Q: The target is a SiaC family regulatory phosphoprotein domain-containing protein.

Target sequence: MNHLILDATKSTPSVHFDAATGVLELKGKSYPENAARYYEPILQWVNECLNECEDKGIVLNLEMIYLNSSSSKAFLNLFDMLDRFAKKGRKVVINWRYLEDNDTALECGEEFMEDLEAVTFNLVKIENE

Starting minibinder: SEEEEYRRLMERADEAMEIKREVAAEVAGLGVELLGRIYAKSPDDVTIVIDVVDEDGGEREFIYKLGEDPEELKEEIKEDIKRFVEEEERRQ

Here is the predicted structure of the unmutated complex.
Amino acid sequence: MNHLILDATKSTPSVHFDAATGVLELKGKSYPENAARYYEPILQWVNECLNECEDKGIVLNLEMIYLNSSSSKAFLNLFDMLDRFAKKGRKVVINWRYLEDNDTALECGEEFMEDLEAVTFNLVKIENE
Amino acid sequence: SEEEEYRRLMERADEAMEIKREVAAEVAGLGVELLGRIYAKSPDDVTIVIDVVDEDGGEREFIYKLGEDPEELKEEIKEDIKRFVEEEERRQ
């Protein structure tokens, strides 16, 4: 399985998906002009990882400063995929990291958590510098 | 060893990322945004996918393999981007 790496841009997050450890990280802001196209290869990679590495646990670390609505929809699709595999017994942990003064990010994470059944979804407060 | 192979793989992935960053800096004045993806399977199998988006919504995907000559690869990528920009200008 390939590792997948994307640098952050002004409107898209950094992505570092480590196939060897199963630790997947997204960090930054997300408001691409076409979120569905931007996230398509990312979702495809995760799907392939879940199918190829059936015994490996997945840890998804998300530190999003801002998400627009189309990016949130892409995250819902990602989380639904992960939850379906977790219902089949795959160990999946999602860590939603939010800055302590970012109430919008906290509320976004709380909304995502409500719809998930089998994944472990952690709301992780991080302190401002 | 597996640890040694992993370290070499990550070094090659970093090299690929740096090439994309340098190209992005050199073409910043052409009115395009670059979205780069690095797929790293082994130290000798690293793929760079670059999506180029211009201000008018034109877009193009370019795929490269990381070789042994980073300067040659940088020049190839810049030429492809410049050609894309010229083609989009003609279409307008």

All structures and binding effects here are predictions, not measurements.

The first trial combines E33S, Y39M and E59Y. In the binder, Glu33 has no steady contact, Tyr39 rests against target Asn2 and Leu4, and Glu59 forms a salt bridge with target Arg37. How does this variant bind compared with the start?

A: It is predicted to bind far more weakly, and no reliable bound arrangement emerges. Losing the tyrosine ring or the salt bridge could matter, but this trial cannot separate the three changes. The start remains the working design.

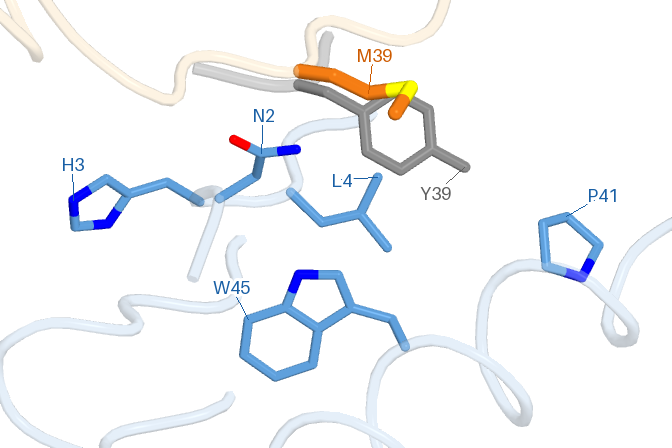
Y39M is overlaid on the earlier pose near target Asn2, Leu4 and Trp45, with the old side chain gray, the new one orange and target residues blue. Dashes in these pictures mark polar contacts in a single prediction; the description keeps to bonds found in a majority of the models.

Q: Binder Tyr6, in the first helix, hydrogen-bonds to target Asp18. Say we make Y6L: gain, loss or no real change in binding?

A: A large predicted loss, so Tyr6 stays. Leucine only grazes target His3, and probably lacks both the reach and the polar group this site needs.

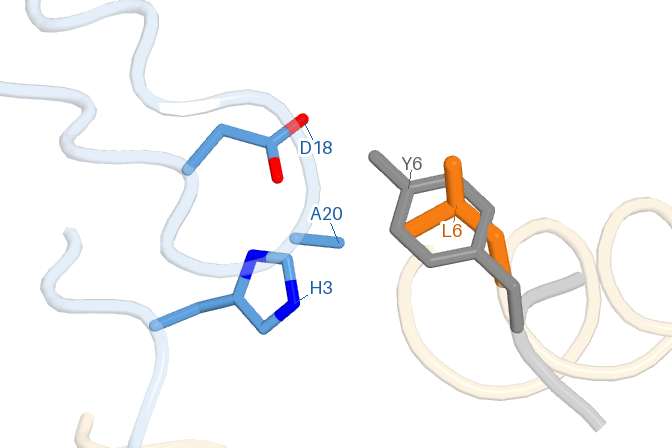
Y6L is shown with target His3, Asp18 and Ala20.

Q: Binder Gly36, in the first strand, lightly touches target Leu6 and Asp7. Does G36A help or hurt?

A: It helps in the prediction and joins the working design. Alanine also brushes target Ile5, and neighboring binder Leu35 now sits against target Tyr38. Alanine is less flexible than glycine, so it may steady the strand that pairs with the target.

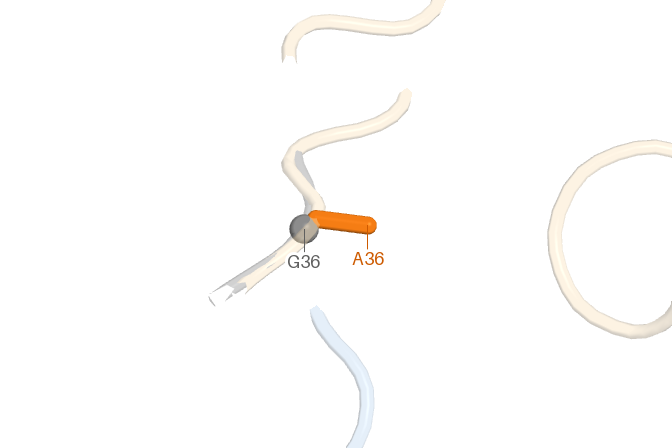
G36A is shown in close-up.

Q: Binder Glu59, in the third strand, lies against target Arg37 and pairs with its charge. How would E59Q change the interaction?

A: It likely wouldn't change it, and Glu59 stays. The modelled glutamine still lies against target Arg37 and hydrogen-bonds to it, suggesting that the negative charge is dispensable.

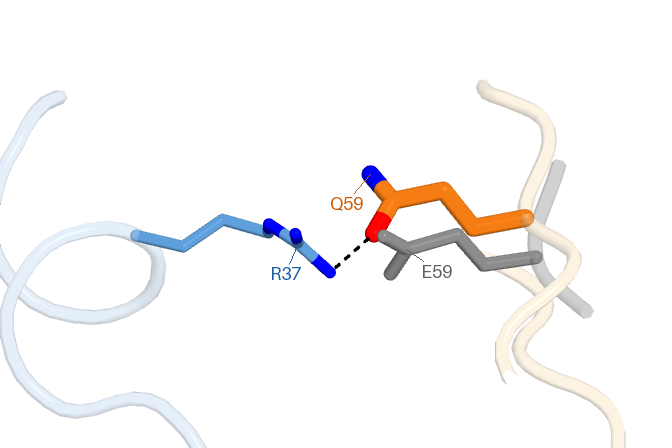
E59Q is shown beside target Arg37.

Q: Binder Met17, in the first helix, lies across target Ile5, Leu6 and Asp7. How does the M17W variant bind compared with the working design?

A: Far more weakly, by prediction, so it is dropped. The binder finds no dependable placement, perhaps because a rigid double ring cannot fit where flexible methionine does.

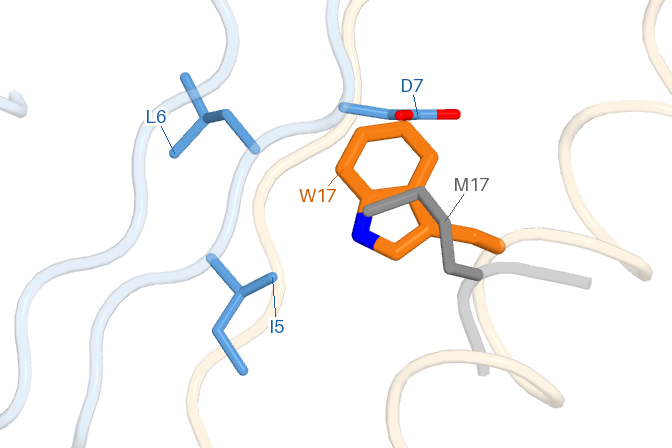
M17W is shown with target Ile5, Leu6 and Asp7.

Q: Say we combine D14E, M17L and D56N. Binder Met17 touches target Ile5 through Asp7, while the binder's helical Asp14 and loop residue Asp56 have no steady partners. Gain, loss or no real change?

A: A predicted gain, and all three enter the working design. Leu17 keeps only the contact with target Asp7, and the other two still make no lasting contact. Leucine suits a helix, but the contacts don't explain the gain, and no single change can take the credit.

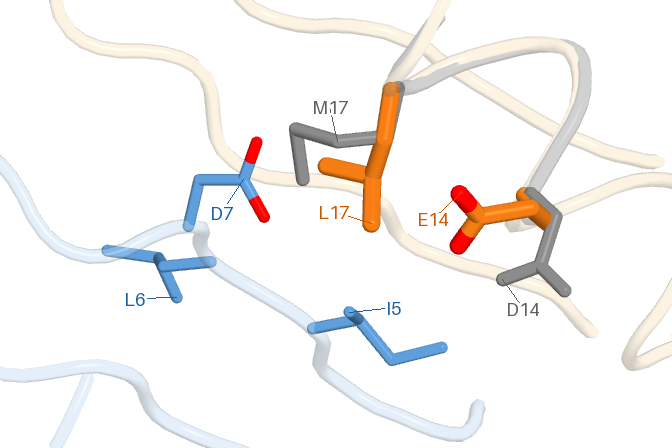
M17L and D14E are shown with target Ile5, Leu6 and Asp7.

Q: Binder Leu9, in the first helix, rests on target His3. Does L9F help or hurt?

A: It hurts predicted binding badly, so Leu9 stays. Phenylalanine still meets target His3, but binder Met10 loses target Ile5 and binder Tyr39 loses target Asn2. The larger ring may push the surrounding interface out of place.

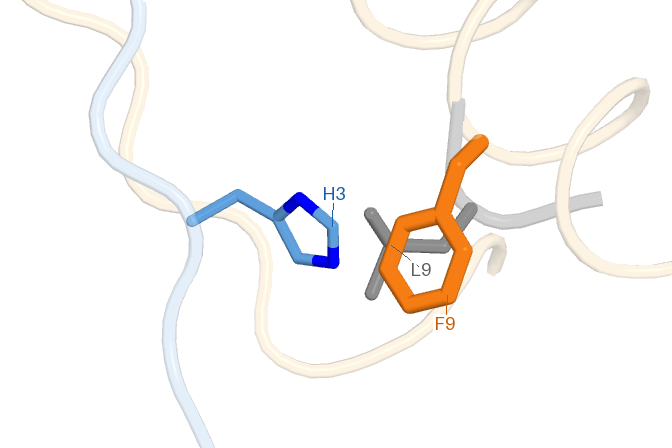
L9F is shown beside target His3.

Q: Binder Arg21, farther along that helix, forms a salt bridge with target Asp7. How would R21E change the interaction?

A: It is expected to weaken it, and Arg21 is kept. Glutamate puts a negative charge near target Asp7, probably turning attraction into repulsion.

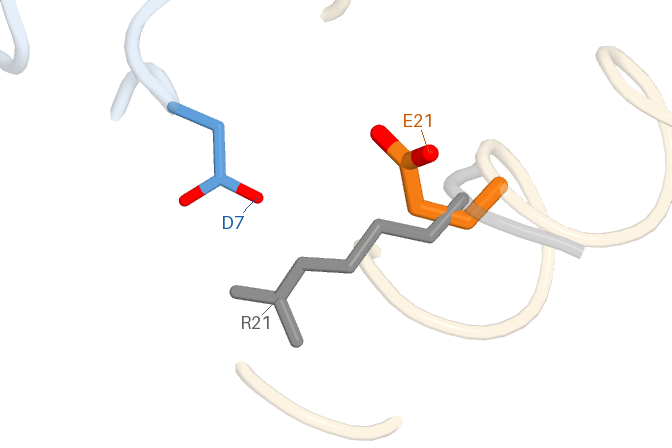
R21E is shown beside target Asp7.

Q: Binder Ala36 now just brushes target Ile5 and Leu6. How does the A36W variant compare with the working design?

A: It is predicted to bind far more weakly, so alanine stays. Tryptophan merely skims target Leu6, binder Met10 loses target Ile5, and binder Glu33 comes near the like charge of target Glu33. The bulk seems to shift the binder without adding useful packing.

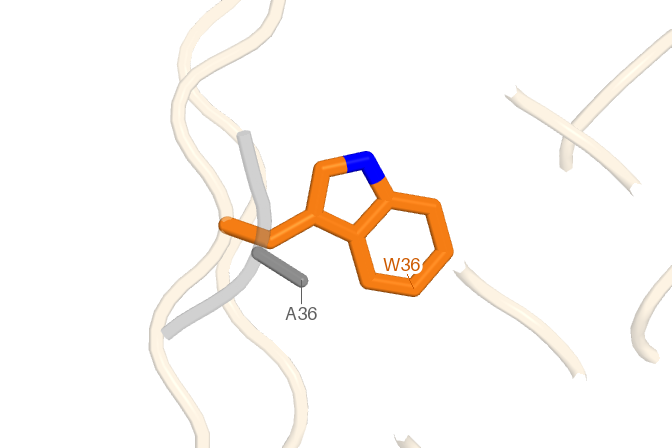
A36W is shown in close-up.

Q: Say we make R21F, A36G and R37Y together. In the binder, Arg21 pairs with target Asp7, Ala36 grazes target Ile5 and Leu6, and first-strand Arg37 lies against target Leu6 and Pro41. Gain, loss or no real change?

A: A large computed loss, and none is kept. No convincing complex forms. The trial removes the charge behind a salt bridge, undoes the helpful alanine and reshapes a packing residue, and any of these could contribute.

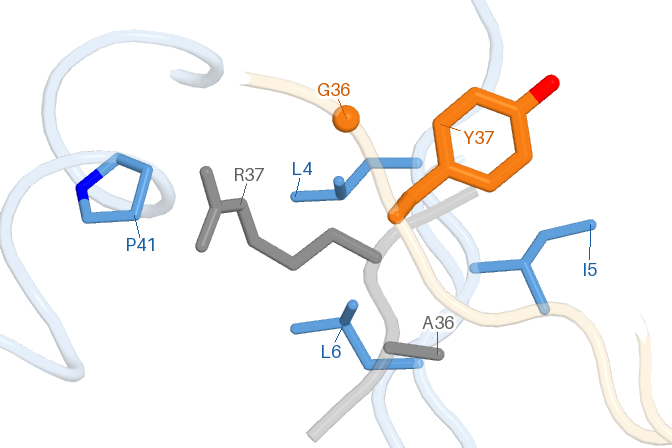
R37Y and A36G are shown with target Leu4, Ile5, Leu6 and Pro41.

Q: R37I changes only that binder arginine lying against target Leu6 and Pro41. Does it help or hurt?

A: It hurts greatly in the prediction, leaving the binder's position uncertain, so the arginine stays. Hydrophobic character alone appears insufficient: arginine's long, flexible chain may cover a surface that short, branched isoleucine cannot reach.

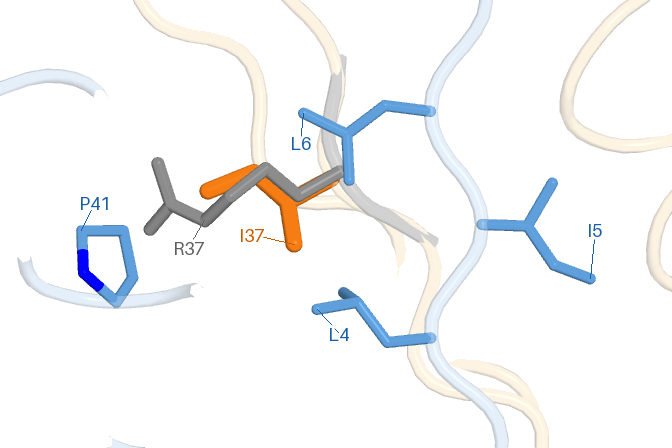
R37I is overlaid on the earlier pose near target Leu4, Ile5, Leu6 and Pro41.

Q: Binder Tyr39, on the same strand, now nestles against target Asn2, Leu4 and Trp45. How would Y39R change the interaction?

A: It is predicted to weaken it sharply, so Tyr39 remains. The variant has no well-defined binding mode. A charged chain probably replaces an aromatic ring poorly on this largely nonpolar patch. A need for the ring would also fit the trial containing Y39M.

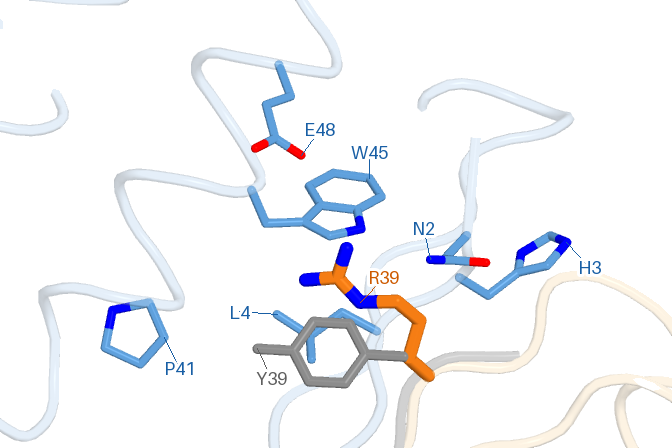
Y39R is overlaid on the earlier pose near target Asn2, Leu4, Trp45 and Glu48.

Q: Binder Ala40, next along the strand, shares a backbone hydrogen bond with target His3. How does the A40P variant bind?

A: About as the working design does, by prediction, so it is not adopted. Proline keeps the bond and also leans on target His3. Since proline has no backbone NH, the bond presumably uses its carbonyl, which may explain the tolerance.

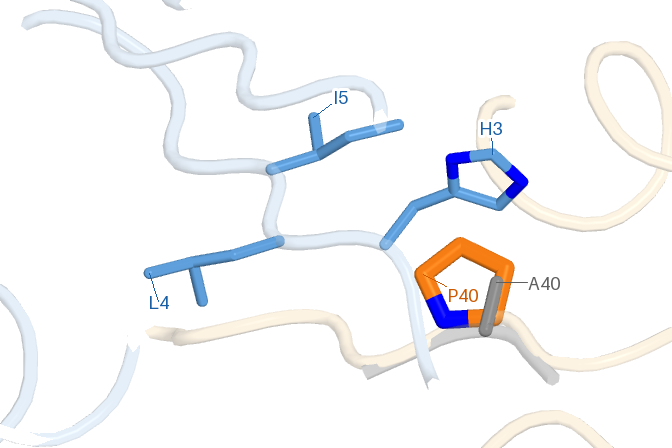
A40P is shown with target His3, Leu4 and Ile5.

Q: Binder Glu59 still has its salt bridge to target Arg37. Say we make E59W: gain, loss or no real change?

A: A predicted gain, and Trp59 joins the working design. It lies against both Arg37 and Tyr38 on the target's helix, where its broad ring probably offers more than the charge pair does. That hints that aromatic E59Y is not the main problem in the first trial, though it is never tried alone.

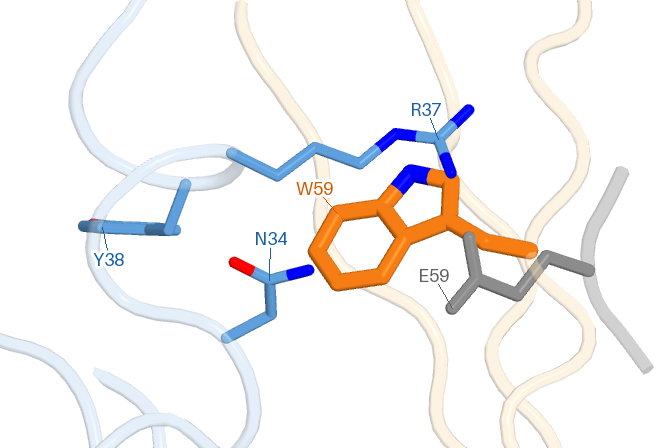
E59W is shown with target Asn34, Arg37 and Tyr38.

Q: Binder Ser42, in the first strand, has no stable target contact. Does S42E help or hurt?

A: Neither, as computed, so serine stays. Glutamate finds no partner either. Binder Tyr6 picks up a hydrogen bond to target Asp18, and binder Met10 trades target His16 for His3, with no evident net benefit.

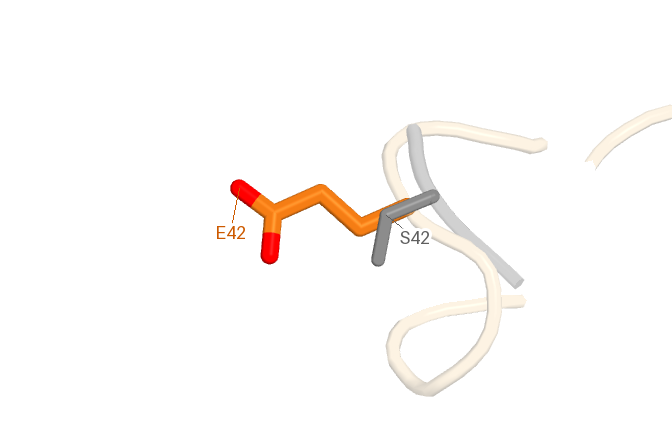
S42E is shown in close-up.

Q: The binder's helical Lys20 grazes target Thr9, its Ser42 has no steady partner, and its second-strand Val53 skims target Glu33. How would K20Y, S42E and V53S together change the interaction?

A: They likely wouldn't change it, and none is carried forward. In the model, Tyr20 brushes target Asp7, while Glu42 and Ser53 make no lasting contact. The shifts at binder Tyr6 and Met10 recur, and binder Leu35 meets target Leu6. These positions look peripheral, although opposing effects could cancel.

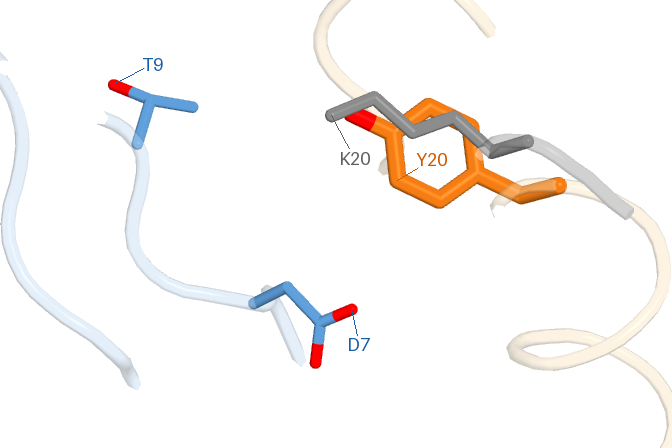
K20Y is shown with target Asp7 and Thr9.

Q: Binder Gly58, in the third strand, has no consistent target contact. How does the G58A variant compare?

A: It is predicted to bind much as the working design does, so glycine stays. Alanine doesn't engage the target either. Binder Tyr6 gains contact with target His3 while binder Leu35 loses target Tyr38, possibly an even trade.

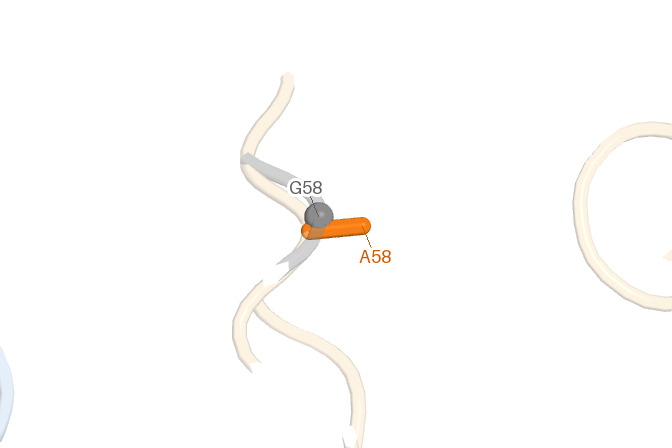
G58A is shown in close-up.

Q: Binder Glu33, in the first strand, now lightly touches target Thr9 and Ser11. Say we make E33Q: gain, loss or no real change?

A: No real change is predicted, and it is not kept. Glutamine hydrogen-bonds to target Ser11, but a bond to this loop may do little more than replace one to water.

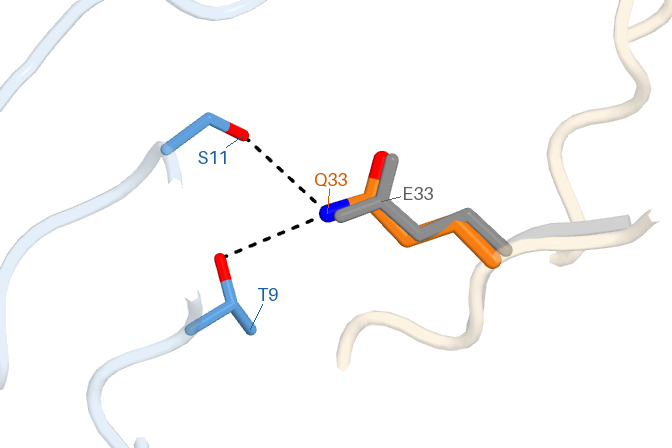
E33Q is shown with target Thr9 and Ser11.

Q: Binder Glu55 sits in a loop with no steady target contact. Does E55H help or hurt?

A: Neither, in the prediction, so Glu55 remains. Histidine also makes no lasting contact, which probably explains the indifference.

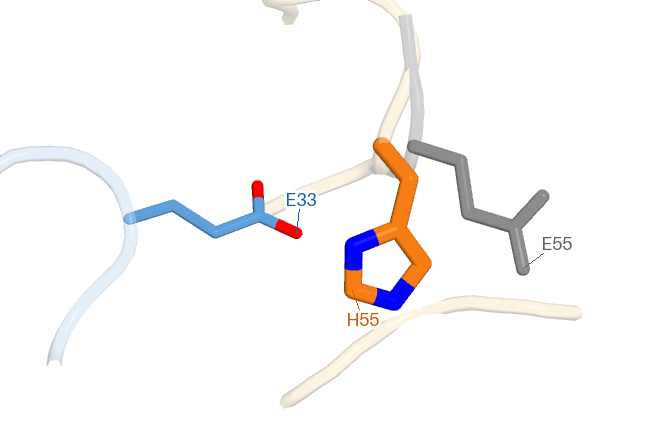
E55H is shown with target Glu33.

Q: Which design is best overall?

A: The one carrying G36A, D14E, M17L, D56N and E59W. It is predicted to bind far better than the start, with a confidently modelled interface.

Final sequence: SEEEEYRRLMERAEEALEIKREVAAEVAGLGVELLARIYAKSPDDVTIVIDVVDENGGWREFIYKLGEDPEELKEEIKEDIKRFVEEEERRQ

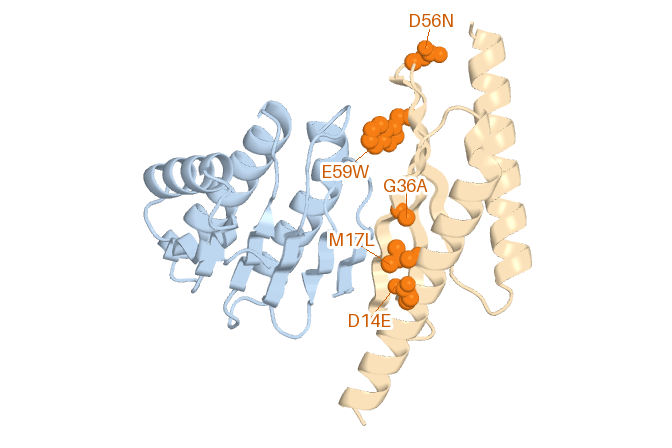
The final complex shows the target in pale blue and the binder in pale orange, with side chains that differ from the start as orange spheres.

Q: What does this target want from a binder?

A: The predictions favor a binder strand paired with the target's, with backbone bonds from Ile38 and Ala40 to target Ile5 and His3. Along it, they favor small alanine at 36, long arginine at 37 over target Leu6 and Pro41, and aromatic Tyr39 against target Asn2, Leu4 and Trp45. Binder Trp59 covers target Arg37 and Tyr38, with binder Leu35 also meeting that tyrosine.

On the binder's helix, they favor Tyr6, hydrogen-bonded to target His16 in the final model, moderately sized nonpolar side chains at 9, 10 and 17, and positive Arg21 facing target Asp7. They disfavor bulky rings at binder positions 9, 17 and 36, a negative charge at 21, and the replacements tried for binder Tyr6, Arg37 and Tyr39. An extra polar contact at the rim brings little predicted benefit.